# Tuning a minibinder against phosphopantetheine adenylyltransferase

Our target is phosphopantetheine adenylyltransferase from Eubacteriales: MNSGGLEDIKRMVFPGTFDPFTSGHLDVVERALPLCDQLYVAVFDNANKRPAADRASRLAWIRKALLAYPAVQVLSFDGLLVDFCHRNGVTAIVRGLRSAAQFEEEQTMAEINRRIGGGIETVFLPSLPDKRHLSSSAVRELLRLGGDITGMVPTVIEPDLVEHYGKRATE

We start from this minibinder: GKITLELIEKKLRELFPGAEILKGGERVIAFNINYQLSVVPRKEVKVTFSNSVEGIQKSKTVKNEKELDETLEYIKKEVEKLQ

Folding the sequences together gives this model.
């Protein structure tokens, strides 16, 4: 009897920079949740790009946006994604795909992670046609120019994003 | 007594004064850059602690307020180690 609280559960991770988290990312989360018992949304910094927002801010916004999803835990990590997966009992990585060019690059990383992670698989969720244009960089550019981002990000974090990335914040 | 979102919020604010607290319709979370603590009250209360420094998640289901308090005190000590 394993009544001590341990059960076999399927854990997945959705890694990203999330600078900021968008409605496209939310779509991935909502579509990934039926596939697992627990989902990590895991924030990291891209080695080749400096994030526009600090990690603490990005984590806070994601936590606010995903508060309604009890199966979601939001973390950050440094180092190899597969080491995070091993430490946390994660067996699959979830990625969203917005383009064919992205898939080729993502496929290469998925194979590397499978090999060095001892068989960790990557699940790709293609963006819905009406979500394909929703990128963090598009959101940041619109905010910098004073544009309207309604519908591009979860509503609950929109004021935070306007404050952080908006035209006045760059003064 | 009954373990409500309001009771959980009160306990988290007392035990984790350095954390940001968010109460939603399904759970209350306490967090900062280093960790997330999630408390989901249903028939039994699920407590999930995620430690970003070590990348570890621990979960426990508790049945009453005494067990909840003991679990939160344990987590408080773990959070203090992250300082």

Every structure and outcome we discuss is a computed prediction, not a measurement.

## Around the target's R63 and P70

Our first candidate, the binder with E26L+N32M, is predicted to be a far weaker hit than the starting design. At the start, the binder's loop residue E26 rests against target P70, and the backbone of its N32, on strand 2, hydrogen-bonds to target R63. The variant cannot be placed reliably on the target, so we cannot say which swap does the damage. The starting design remains the running best.

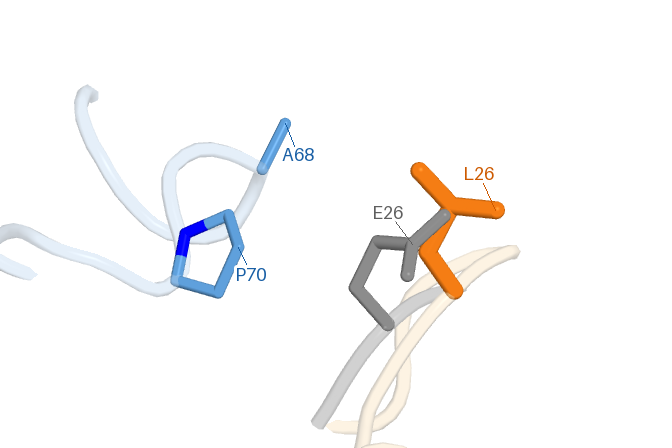
E26L beside target A68 and P70, with the old side chain in gray, the new one in orange and target residues in blue. Throughout, dashed lines are the polar contacts of just the one model drawn; a bond that most other predictions lack is treated as absent in the text.

With the running best as the baseline, Q36E raises predicted affinity for the target. On the binder's strand 3, Q36 hydrogen-bonds to target R63, Q73 and the backbone of V74. Glutamate keeps the V74 bond and forms a salt bridge with R63, although binder positions 36 and 50 both lose their hydrogen bonds to Q73. Presumably, pairing a negative charge with that arginine, at the same side-chain length, more than covers the loss. We carry Q36E forward.

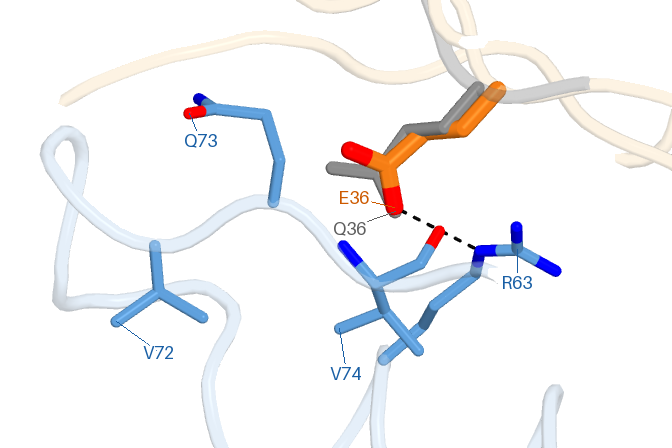
Q36E among target R63, V72, Q73 and V74.

R27K+E36D may render the binder far less potent than the running best, according to the prediction. The binder's loop residue R27 hydrogen-bonds to the target backbone at L66, L67, Y69 and V72, a network that lysine's single amino group would struggle to reproduce. Aspartate keeps the charge of binder E36 but has less reach. Either could matter, and the variant has no dependable binding arrangement to inspect. We keep neither.

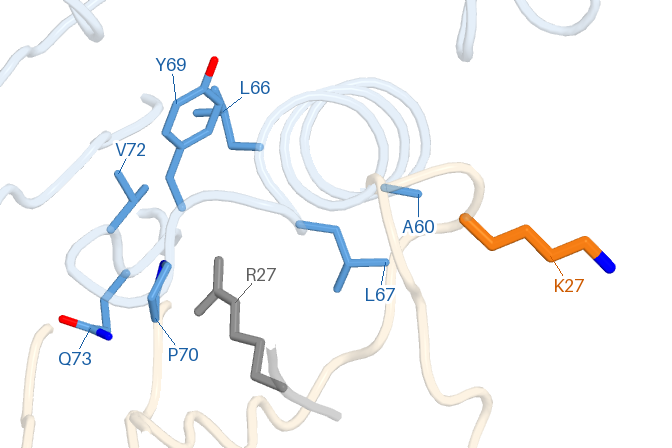
R27K laid onto the earlier design's pose, near target L66, L67, Y69, P70 and V72.

## From the target's F77 across to L67

As a variant of the running best, S50L+G55M is predicted to be a far stronger binder. On the binder's strand 4, S50 touches only target L75, whereas leucine also reaches Y40 and Q73. On strand 5, methionine supplies a side chain where glycine has none, meeting target L75, F77 and F84. Its backbone keeps a hydrogen bond to target N88 and loses one to R87, while binder E36 gains contact with target Q73.

Covering this nonpolar patch probably explains the gain, though we cannot divide the credit. Both swaps join the running best.

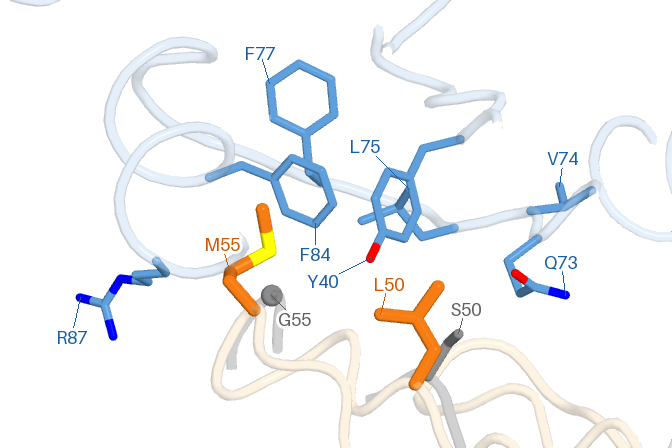
S50L+G55M with target Y40, Q73, L75, F77 and F84.

K23I is likely a wash in predicted binding. On the binder's strand 1, lysine and isoleucine alike only graze target L67, so the added hydrophobic surface seems to have little to cover. We stay with K23.

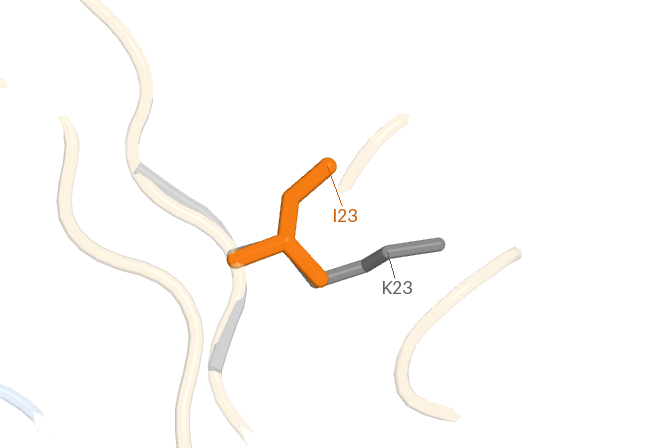
K23I, with no target residue close enough to be drawn.

The binder with E36N+E54R is computed to be a far weaker hit than the running best. Asparagine is shorter than the binder's E36 and cannot form its salt bridge with target R63. The binder's loop residue E54 hydrogen-bonds through its backbone to target R87, so arginine there might bring like charges together. These remain guesses, because the variant's placement is uncertain. We drop both.

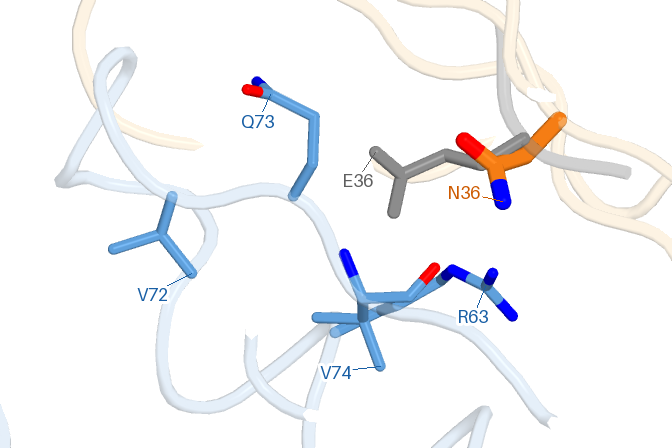
E36N overlaid on the earlier design's pose, with target R63, V72, Q73 and V74.

Taking the running best as our baseline, F31W+V40N lowers predicted affinity. On the binder's strand 2, F31 lies against target A60 and R63, and tryptophan keeps both while adding L59. On strand 3, binder V40 sits against target P70, which asparagine hardly reaches. Losing a nonpolar partner for that proline may be the cost, though the bulkier ring could also contribute. Neither swap stays.

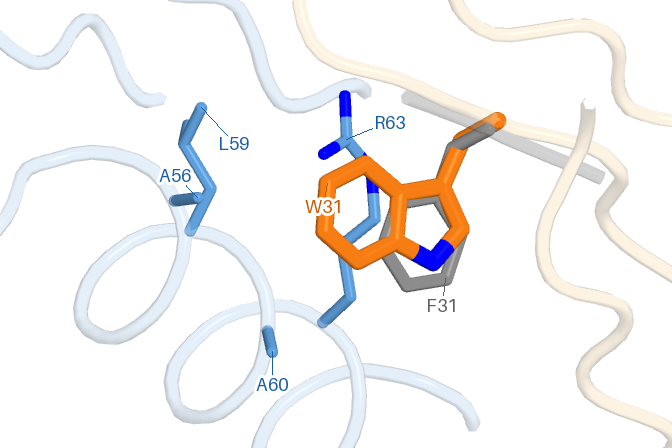
F31W beside target A56, L59, A60 and R63.

## The binder's loops and the strands beside them

R42E+S52Y is expected to leave the binder far less potent than the running best. Both are binder loop positions with little contact: R42 skims target P70, and S52 skims target L75 and S76. Those contacts do not explain so large a loss, and the variant yields no trustworthy complex. We set it aside.

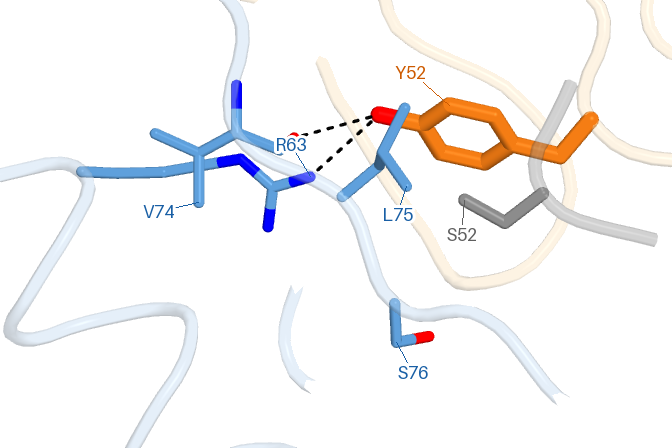
S52Y near target R63, V74, L75 and S76.

As a variant of the running best, E54K+Q57L is modelled as a much weaker binder. On the binder's strand 5, Q57 lies against target Y40 and hydrogen-bonds to both Q38 and Y40, bonds that a leucine side chain cannot make. Lysine at binder position 54 again puts a positive charge near target R87. With no reliable placement for the variant, both explanations stay open, and we keep neither swap.

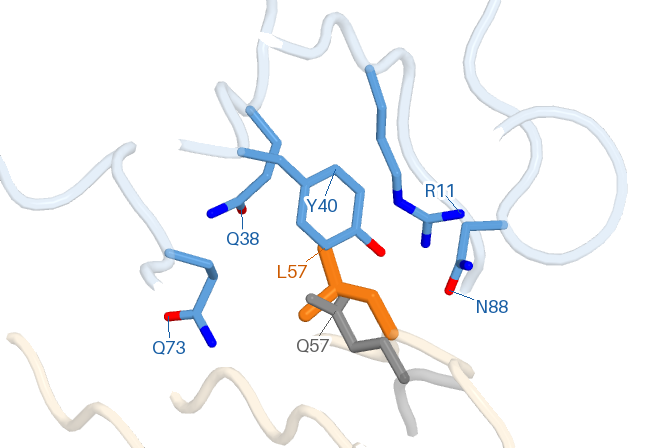
Q57L among target R11, Q38, Y40, Q73 and N88.

G24I is likely a major setback for predicted binding. The binder's G24 sits in a loop, just brushing target L67, and with isoleucine there the binder finds no convincing position on the target. So faint a contact cannot account for this. Perhaps the loop needs glycine's backbone freedom, or has no room for a branched side chain. Glycine stays.

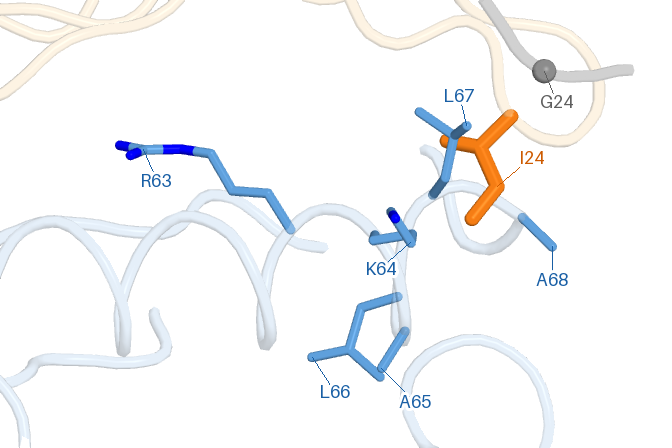
G24I laid onto the earlier design's pose, alongside target residues R63 through A68.

The binder with E26H+E36L comes out as a far weaker predicted hit than the running best. Histidine changes the binder loop that touches target P70, while leucine can supply neither the salt bridge to target R63 nor a side-chain hydrogen bond to V74. Losing those polar links is a plausible cause, but the swaps come together and the new contacts are unresolved. We discard the pair.

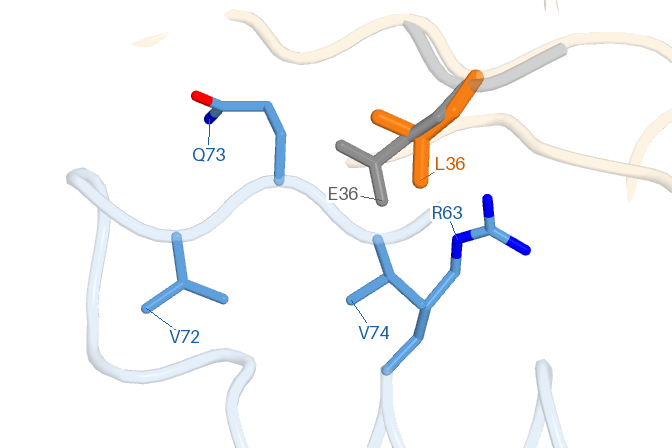
E36L overlaid on the earlier design's pose, among target R63, V72, Q73 and V74.

With the running best as the baseline, R27K+Q57E sharply lowers computed affinity. Here we can inspect the result. Binder K27 keeps hydrogen bonds to the target backbone at Y69 and V72, loses those at L66 and L67, and leans on L67 instead of P70. Binder E57 retains glutamine's contacts with target Q38, Y40 and N88. The thinner network points toward lysine, though the new charge at position 57 could also cost something. We keep the binder's R27 and Q57.

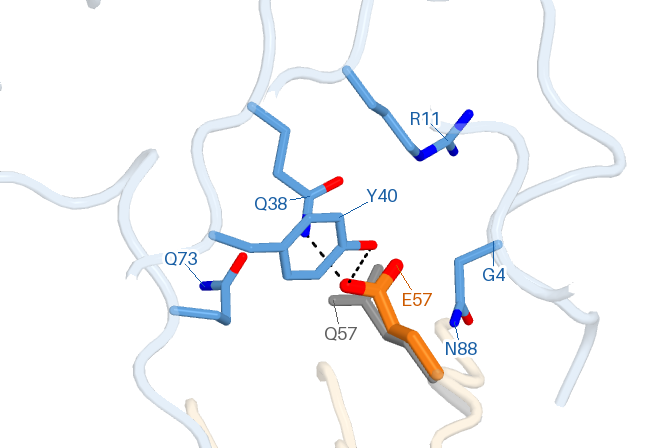
Q57E with target G4, R11, Q38, Y40, Q73 and N88.

## The target's P70, Q73 and neighboring helix

V40I+T48I may render the binder more potent than the running best, the prediction suggests. The partners stay the same: binder position 40, on strand 3, meets target P70, and position 48, on strand 4, meets target Q73. Isoleucine preserves the branching that suits a strand and adds nonpolar surface, so these contacts may become snugger. We cannot separate the two contributions, and we carry both swaps forward.

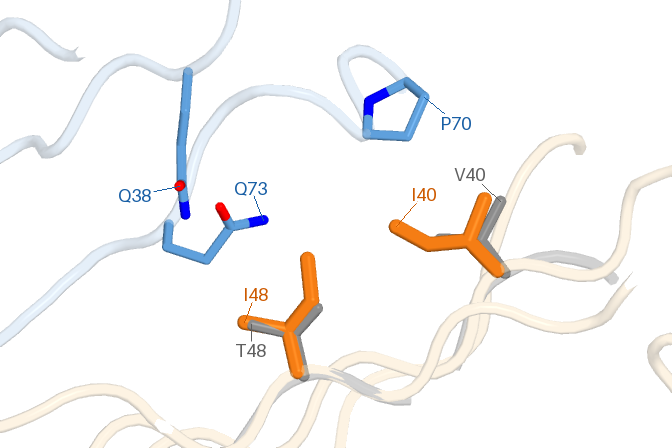
V40I+T48I beside target Q38, P70 and Q73.

As a variant of this running best, L22N+I56L is predicted to be about equally effective. On the binder's strand 1, L22 touches target R63, K64 and L67, while asparagine keeps only L67. On strand 5, binder I56 scarcely meets target R87 and N88, while leucine settles against R87. A loss and a gain may cancel, or neither may matter much. The running best is unchanged.

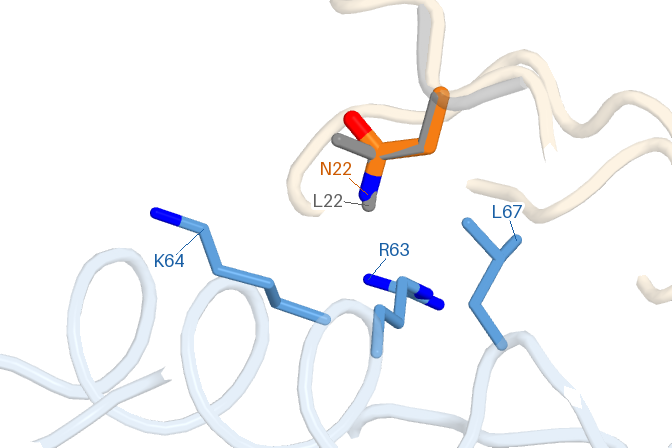
L22N next to target R63, K64 and L67.

L22M+E36R is likely a large setback in modelled affinity. Methionine keeps binder position 22 nonpolar, but arginine at position 36 replaces the salt-bridge partner of target R63 with a like charge. Repulsion is a reasonable suspicion, although the variant has no well-defined complex and neither swap is tested alone. We take neither.

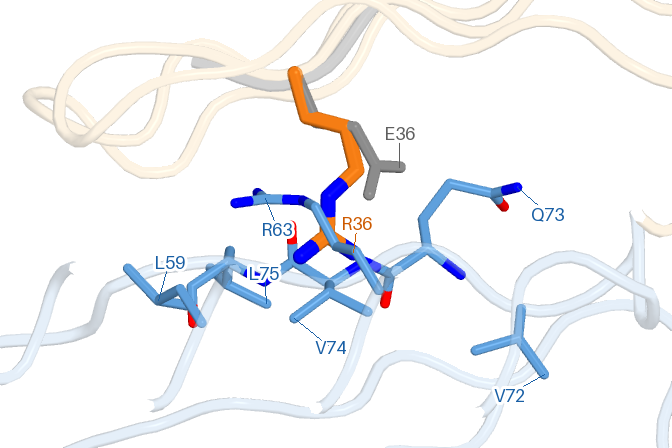
E36R laid onto the earlier design's pose, near target L59, R63, Q73 and V74.

## The whole interface

Our best design overall carries Q36E+V40I+T48I+S50L+G55M and is predicted to bind far better than the start: GKITLELIEKKLRELFPGAEILKGGERVIAFNINYELSVIPRKEVKVIFLNSVEMIQKSKTVKNEKELDETLEYIKKEVEKLQ

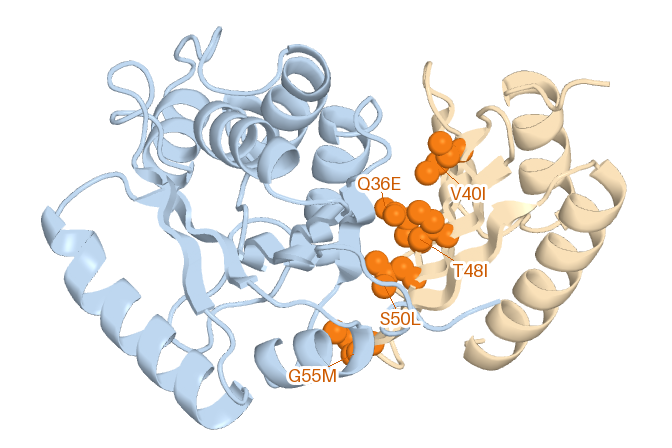
The final complex, with the target in pale blue, the binder in pale orange and side chains that differ from the start as orange spheres.

So what does this target want from a binder? At the polar sites, the predictions favor glutamate at binder position 36, pairing with target R63. They also favor keeping binder R27 against the target backbone between L66 and V72, and binder Q57 beside target Q38 and Y40, though that evidence comes from paired swaps.

Around these sites, they favor nonpolar side chains. In the confidently modelled final complex, binder L50 covers target Y40, Q73 and L75, binder M55 meets target F77, and binder I40 and I48 meet target P70 and Q73, respectively. The binder's L22, I29 and F31 line the target helix around R63. Its strand 5 and second helix also engage the target's N-terminus, a contact that no candidate tests in isolation.

The predictions argue against isoleucine in place of binder G24. With the caution that paired swaps deserve, they also disfavor a shorter, nonpolar or positive side chain at binder position 36, lysine at 27, asparagine at 40 and a positive charge at 54. Overall, they favor preserving the reach and charge of the polar anchors while adding nonpolar bulk where the target offers a surface to cover.